# Fitting a minibinder to a DUF3768 protein

The target, a DUF3768 domain-containing protein, ends in a tyrosine that offers a partner an aromatic ring, a hydroxyl group and the backbone of the chain's tip.

Target sequence: MNNTEKIRLQNDALRLGMVRNGLFHVTSGIADQGAGFVMRARQQVAAYNNFTLDNDPYGEHDFGAFELDGQKLFFKIDYYDLETRAGSPDPADPDVTCRVLTVMLASEY

Starting minibinder, with 67 residues in three helices: GKMTEEEVIKRLKEIKKEMKKFMQEFAESDDPEERKNLRILHKEAKKEFFETVKKNGLEDFIYLFIP

Predicted complex (target, then binder):
Amino acid sequence: MNNTEKIRLQNDALRLGMVRNGLFHVTSGIADQGAGFVMRARQQVAAYNNFTLDNDPYGEHDFGAFELDGQKLFFKIDYYDLETRAGSPDPADPDVTCRVLTVMLASEY
Amino acid sequence: GKMTEEEVIKRLKEIKKEMKKFMQEFAESDDPEERKNLRILHKEAKKEFFETVKKNGLEDFIYLFIP
Repeated sequence: MNNTEKIRLQNDALRLGMVRNGLFHVTSGIADQGAGFVMRARQQVAAYNNFTLDNDPYGEHDFGAFELDGQKLFFKIDYYDLETRAGSPDPADPDVTCRVLTVMLASEY
Repeated sequence: GKMTEEEVIKRLKEIKKEMKKFMQEFAESDDPEERKNLRILHKEAKKEFFETVKKNGLEDFIYLFIP
């Protein structure tokens, strides 16, 4: 399995909450709309499958765009070292990578 | 010369501004080719950000990645 495929599978697993060194974060624009909205946004991220050449040209599944309650939202996944002090030394290696998924309003990017 | 810490921080903030600009344009575009190019430009800017941090040993600037 090449590195892109390893990264994609781990990012897919992160959206389902199934990774060891993963974090899920929401921005203030999401959190301020209440726990129900946060839960629904998390559910949309978990179910997201609209990866296309134009939004995901590298095939890593590290970004998505969707609508919730008429609002445009993004999620992104970033790869840090385990202490979240720098970028991951090897994003394909889950033992040295902390994956952070962030859900935000598109306007908050 | 070698960049000072202040100059590196300024460059990192510029890269983050570019990343933000690319994604705001992406959010407003309905042209698939333009959207694809913006995603590519964003990914390359993000790569430059991490490389700049690593090259200059400035590990504590991770806070600049978070929106």

The binder's first helix lay against that tyrosine, Tyr109, and target Phe63 and Phe74. Its second followed the acidic loop around target Asp54, and its third met target Tyr80 and Arg85. All structures and binding changes here were predicted by computation, not observed in experiments. Each step mutated the running best, initially the starting design.

## Step 1. Positions 20 and 65

The variant with lysine 20 to glutamate and phenylalanine 65 to alanine was predicted to bind far worse. Binder Lys20 had rested on target Tyr109 and hydrogen-bonded to its backbone; glutamate did neither, perhaps repelled by the terminal carboxylate. Binder Phe65 had only grazed the target, making its loss the less likely cause.

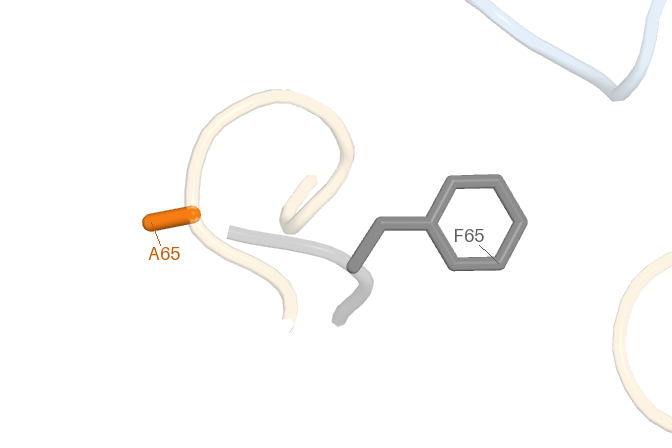
Phenylalanine 65 to alanine, with the old binder laid onto the new pose; close-ups show old side chains gray, new ones orange and target residues blue, though none was near enough here. In every panel, a dashed line is a polar contact in that particular model; the discussion ignores those that don't recur across predictions.

## Step 2. Positions 26 and 44

For phenylalanine 26 to serine with glutamate 44 to asparagine, the computed call was worse binding. The binder's ring had covered target Asn55, Phe63 and Phe74, and small, polar serine lost those contacts. That probably mattered more than binder position 44, which brushed target Tyr58 either way.

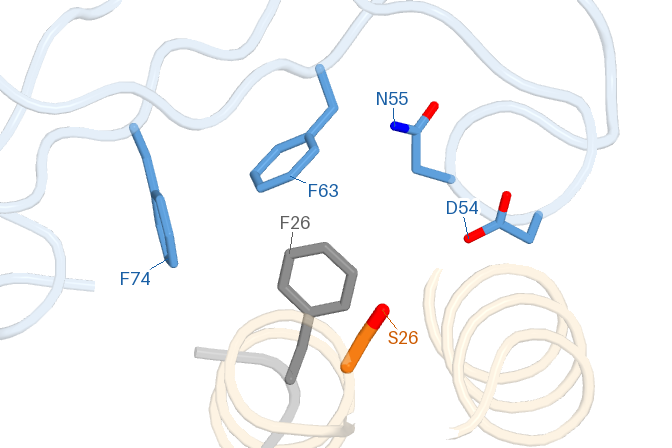
Phenylalanine 26 to serine, beside target Asn55, Phe63 and Phe74.

## Step 3. Positions 20, 23 and 26

With lysine 20 to isoleucine, methionine 23 to serine and phenylalanine 26 to tyrosine included, the binder was expected to fall far below the running best. Binder Ile20 lost the hydrogen bond to target Tyr109. Binder Ser23 made one instead, but gave up methionine's hydrophobic contact with target Phe63 and Phe74. Binder Tyr26 kept the old ring's partners, suggesting that the other mutations cost more.

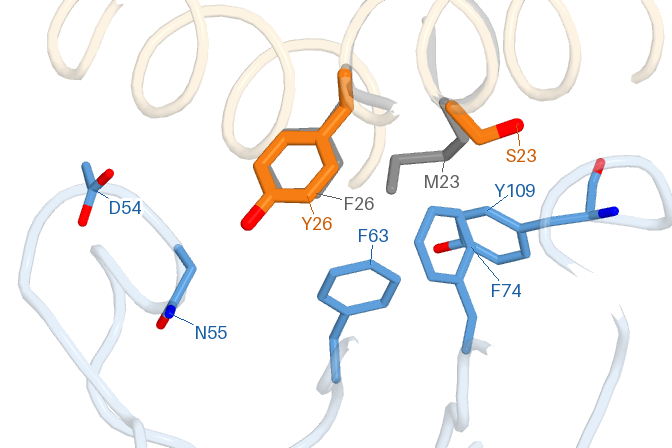
Phenylalanine 26 to tyrosine and methionine 23 to serine, near target Phe63, Phe74 and Tyr109.

## Step 4. Positions 35 and 62

Arginine 35 to glutamate with isoleucine 62 to phenylalanine seemed to hurt modelled binding. Binder position 35 lost its salt bridge to target Asp54, leaving like charges close together. Binder Phe62 kept isoleucine's partners, but its bulk may have disturbed binder Phe50 and Glu59, which came off target Tyr80 and Arg85, respectively.

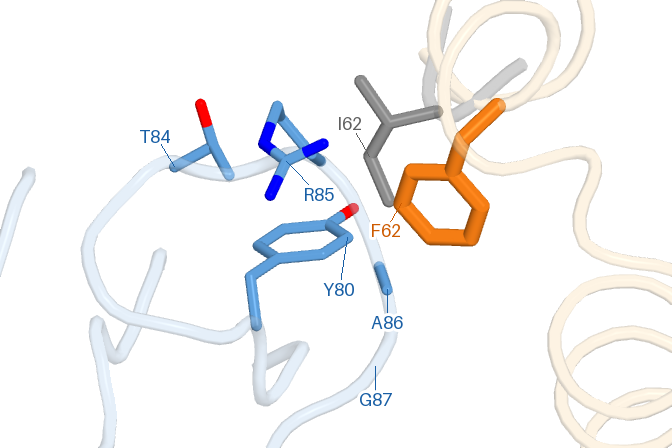
Isoleucine 62 to phenylalanine, beside target Tyr80, Arg85 and Ala86.

## Step 5. Positions 36 and 39

The variant with lysine 36 to asparagine and arginine 39 to phenylalanine bound far worse in the prediction. Binder Lys36 and Arg39 had both hydrogen-bonded to the backbone of the target's acidic loop and leaned on its Pro57. The variant could not be placed reliably, so its contacts were unknown.

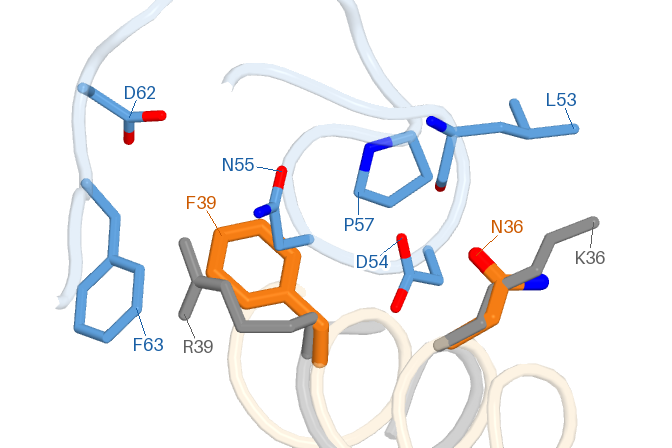
Arginine 39 to phenylalanine and lysine 36 to asparagine, with target Asp54, Asn55 and Pro57.

## Step 6. Position 39

For arginine 39 to alanine, the computed call was far worse binding. This mutation alone left the binder without a dependable placement. Arginine apparently served as an anchor, hydrogen-bonding to the backbone of target Asn55 while laying its long side chain against target Pro57 and Phe63.

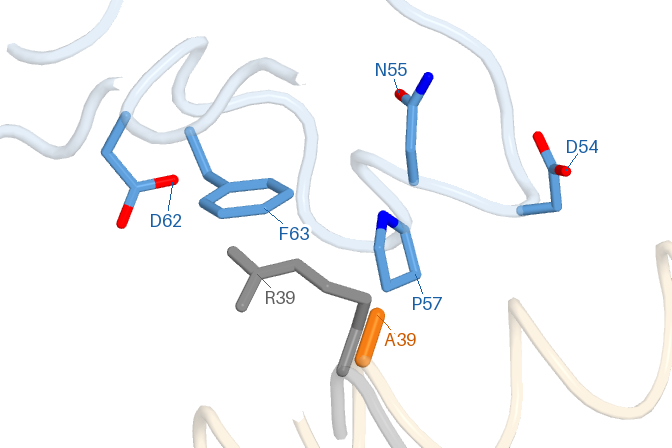
Arginine 39 to alanine, with target Asn55, Pro57 and Phe63.

## Step 7. Position 66

With isoleucine 66 to arginine included, the binder was predicted to outbind the running best. Isoleucine, in the binder's tail, had made no lasting contact, and arginine only skimmed target Tyr80 and Thr84. A polar residue may have suited this edge, but the contacts did not explain the gain. The mutation was carried forward.

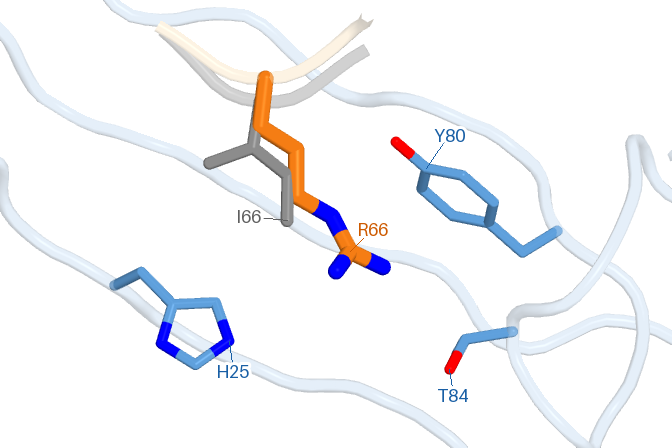
Isoleucine 66 to arginine, near target His25, Tyr80 and Thr84.

## Step 8. Positions 26, 44 and 50

Phenylalanine 26 to leucine, glutamate 44 to methionine and phenylalanine 50 to tryptophan together seemed to hurt predicted binding badly. Binder Leu26 held target Phe63 but no longer reached target Asn55. Binder Met44 stayed peripheral, and binder Trp50 kept the old ring's partners. These modest changes did not account for so large a drop.

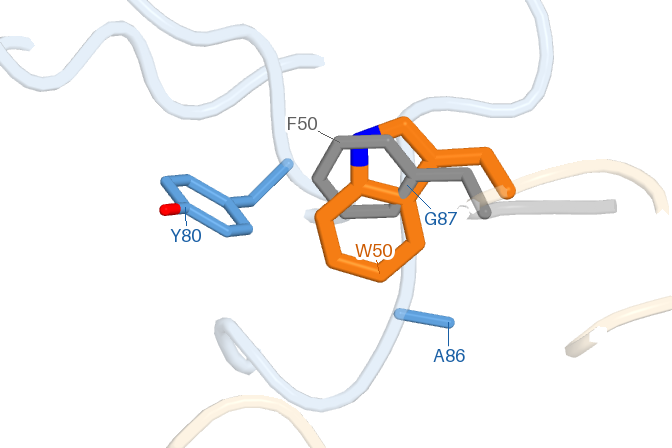
Phenylalanine 50 to tryptophan, beside target Tyr80, Ala86 and Gly87.

## Step 9. Positions 39, 46 and 50

The variant with arginine 39 to glutamate, lysine 46 to tyrosine and phenylalanine 50 to tyrosine was predicted to bind far worse. No trustworthy arrangement emerged. The lysine that had paired with target Asp78 was gone, and an acid replaced the arginine facing the acidic loop. Step 6 suggested that losing this arginine could have sufficed.

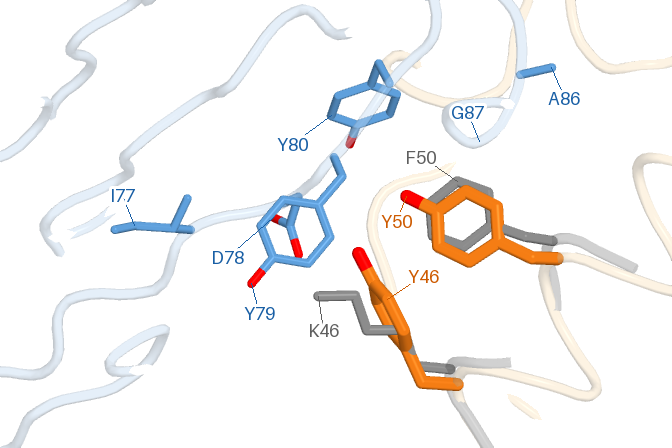
Phenylalanine 50 to tyrosine and lysine 46 to tyrosine, laid onto the earlier pose near target Asp78 and Tyr80.

## Step 10. Positions 19 and 66

For methionine 19 to glutamine with arginine 66 to isoleucine, the computed call was worse binding. Binder position 19 lost a faint touch on target Tyr109. The restored binder Ile66 settled against target Tyr80, yet it undid step 7, which probably contributed. An added contact need not improve a design.

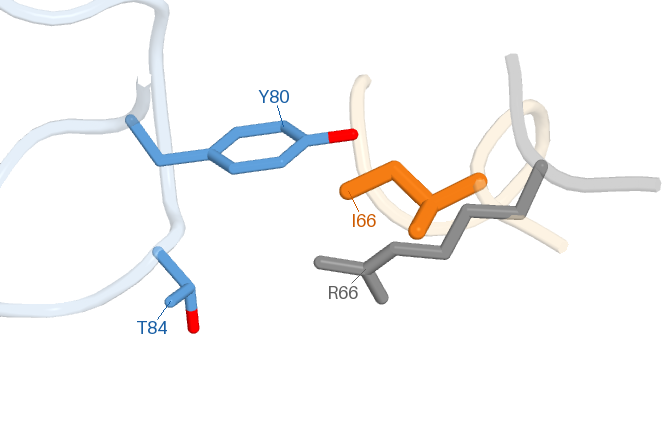
Arginine 66 to isoleucine, near target Tyr80 and Thr84.

## Step 11. Positions 36 and 39

With lysine 36 to tryptophan and arginine 39 to isoleucine included, the binder was expected to underperform the running best. Both hydrophobic replacements preserved the packing, but the hydrogen bonds to the backbone of target Asp54 and Asn55 disappeared, as did binder Lys43's salt bridge to target Glu60. Covering this loop apparently could not replace polar pairing with it.

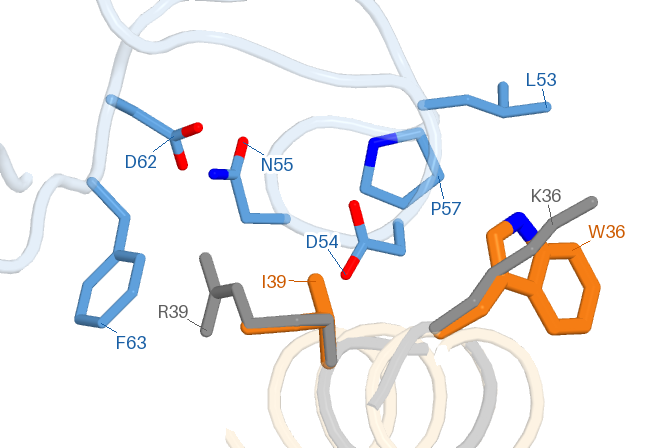
Arginine 39 to isoleucine and lysine 36 to tryptophan, beside target Asp54, Asn55, Pro57 and Phe63.

## Step 12. Position 32

Proline 32 to lysine seemed neutral for predicted binding. Both residues, at the start of the binder's second helix, lay against target Asp54, and the added positive charge formed no salt bridge. Proline stayed.

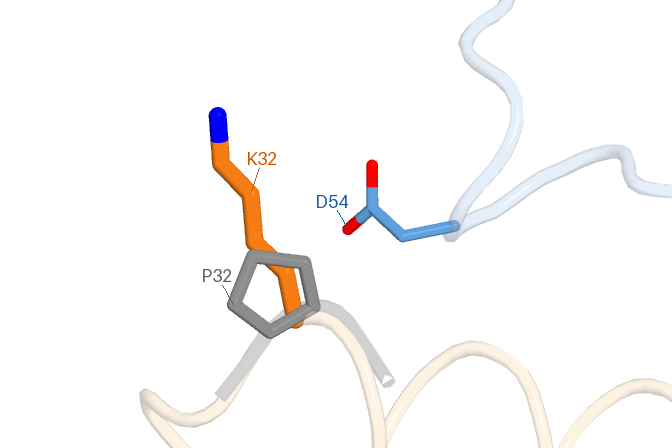
Proline 32 to lysine, beside target Asp54.

## Step 13. Position 50

The phenylalanine 50 to glutamate variant bound worse in the prediction. The ring's contacts with target Tyr80, Ala86 and Gly87 vanished, and binder Ile62 slipped off target Tyr80 and Arg85. A carboxylate, costly to shield from water, may have unsettled the whole patch.

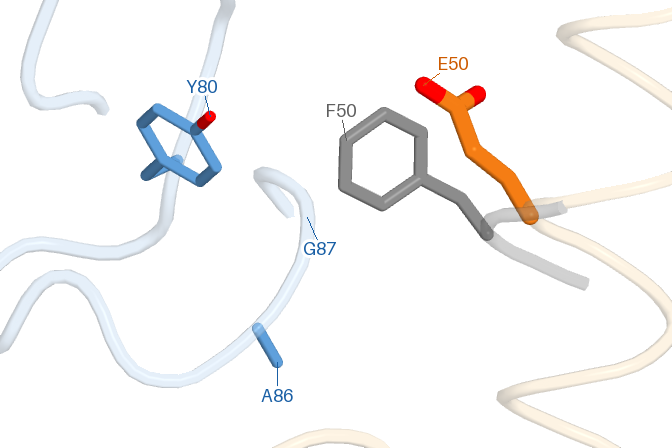
Phenylalanine 50 to glutamate, near target Tyr80, Ala86 and Gly87.

## Step 14. Positions 43 and 62

For lysine 43 to proline with isoleucine 62 to valine, the computed call was worse binding. Binder Val62 kept isoleucine's partners. Binder Pro43 lost the salt bridges to target Glu60 and Asp62 and scarcely reached target Tyr58. Lacking a backbone amide hydrogen, proline may also have strained the helix.

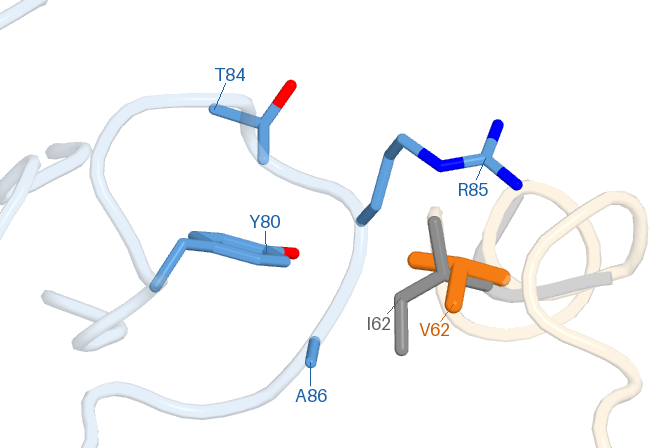
Isoleucine 62 to valine, beside target Tyr80 and Arg85.

## Step 15. Positions 36, 44 and 62

With lysine 36 to asparagine, glutamate 44 to valine and isoleucine 62 to glutamate included, the binder was predicted to trail the running best by far. Binder Asn36 gained a hydrogen bond to the backbone of target Leu53 but stopped packing against it and target Pro57. Binder Glu62 left target Tyr80, while binder Val44 and Ile40 lost touch with target Tyr58. The scattered loss of nonpolar contact plausibly outweighed the new bond.

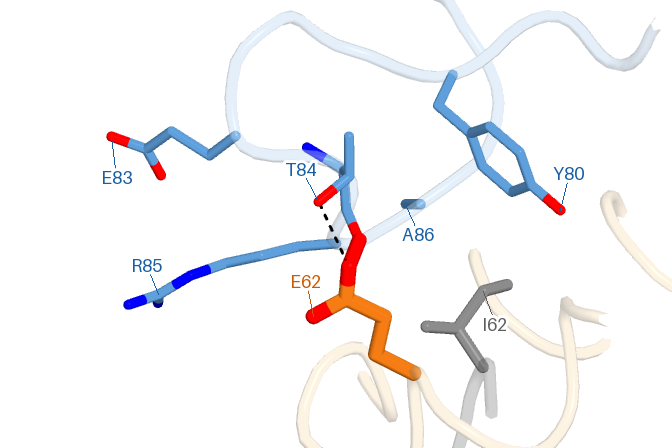
Isoleucine 62 to glutamate, near target Tyr80 and Arg85.

## Step 16. Positions 17 and 67

Lysine 17 to alanine with proline 67 to isoleucine seemed to help modelled binding. The binder's terminal proline had only grazed the target, whereas isoleucine nestled against target Thr27, Lys76, Met104, Glu108 and Tyr109. Binder position 17 made no lasting contact either way, so the tail was the likelier cause, though it was not tested alone. Both mutations were carried forward.

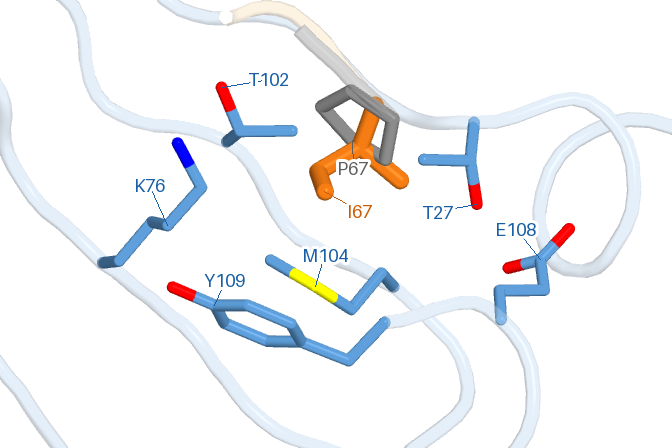
Proline 67 to isoleucine, among target Thr27, Lys76, Met104, Glu108 and Tyr109.

## Step 17. Positions 46, 50 and 59

The variant with lysine 46 to isoleucine, phenylalanine 50 to tyrosine and glutamate 59 to aspartate was predicted to bind worse. Binder Ile46 could not form the salt bridge to target Asp78, and the shorter binder Asp59 hardly reached target Arg85. A new hydrogen bond from binder Tyr50 to the backbone of target Tyr79 apparently did not compensate.

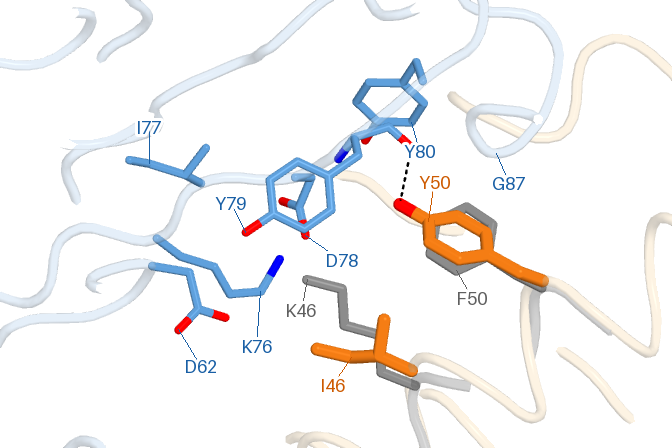
Phenylalanine 50 to tyrosine and lysine 46 to isoleucine, near target Lys76, Asp78 and Tyr79.

## Step 18. Positions 35, 43 and 50

For arginine 35 to histidine, lysine 43 to glutamine and phenylalanine 50 to leucine, the computed call was better binding. Salt bridges to target Asp54, Glu60 and Asp62 were lost and binder Leu50 made no lasting contact, though binder Gln43 still lay on target Tyr58. Meanwhile, binder Tyr63 gained target Tyr80 and Thr84, and binder Ile62 reached target Gly87. The third helix may have seated better, but no single mutation could be credited. All three were carried forward.

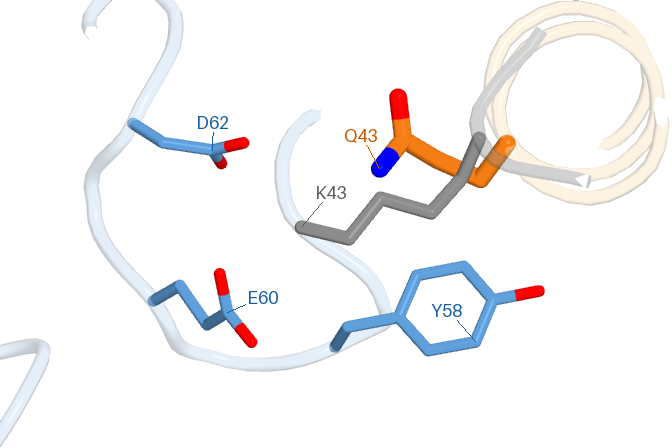
Lysine 43 to glutamine, near target Tyr58, Glu60 and Asp62.

## Step 19. Positions 20, 39 and 59

With lysine 20 to glutamate, arginine 39 to glutamine and glutamate 59 to leucine included, the binder was expected to fall far short of the running best. Its placement became uncertain. Binder Glu59 had been marginal, so the likelier cause was losing the side chains that bonded to the backbone of target Tyr109 and Asn55.

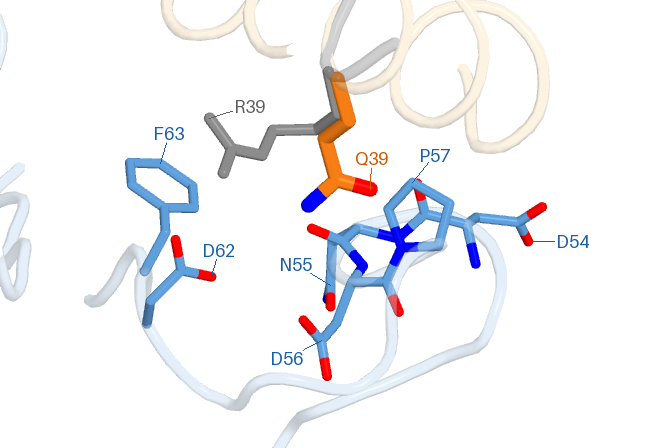
Arginine 39 to glutamine, laid onto the earlier pose near target Asn55, Pro57 and Phe63.

## What the target wanted

The best design came from step 18 and was predicted to bind far better than the start. It carried Ala17, His35, Gln43, Leu50, Arg66 and Ile67.

Final sequence: GKMTEEEVIKRLKEIKAEMKKFMQEFAESDDPEEHKNLRILHQEAKKEFLETVKKNGLEDFIYLFRI

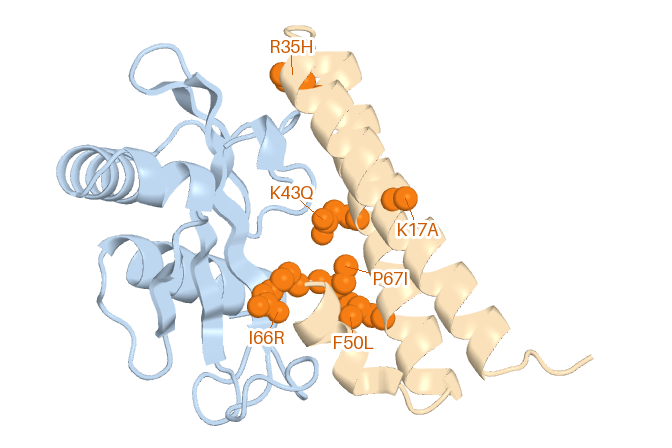
The final complex, with the target pale blue, the binder pale orange and side chains that differ from the start as orange spheres.

The predictions most clearly favored arginine at binder position 39, bonded to the backbone of the acidic loop, with binder Lys36 alongside. Combined mutations also pointed to binder Lys20 at target Tyr109, the large hydrophobic binder Met23 and Phe26 over target Phe63 and Phe74, and binder Lys46 opposite target Asp78.

Around target Tyr80, the predictions favored nonpolar and aromatic packing from binder Ile62 and Tyr63. They also favored a binder tail of Arg66 and Ile67, which in the final model made backbone hydrogen bonds to target Lys76 and Tyr80, respectively. The salt bridges at binder positions 35 and 43 and the ring at 50 were dispensable when replaced together.

The predictions argued against replacing binder Arg39 and against glutamate at binder position 50. Less certainly, since these came with other mutations, they disfavored acids at binder positions 20, 35 and 62, small polar residues at 23 and 26, and proline in the middle of the second helix.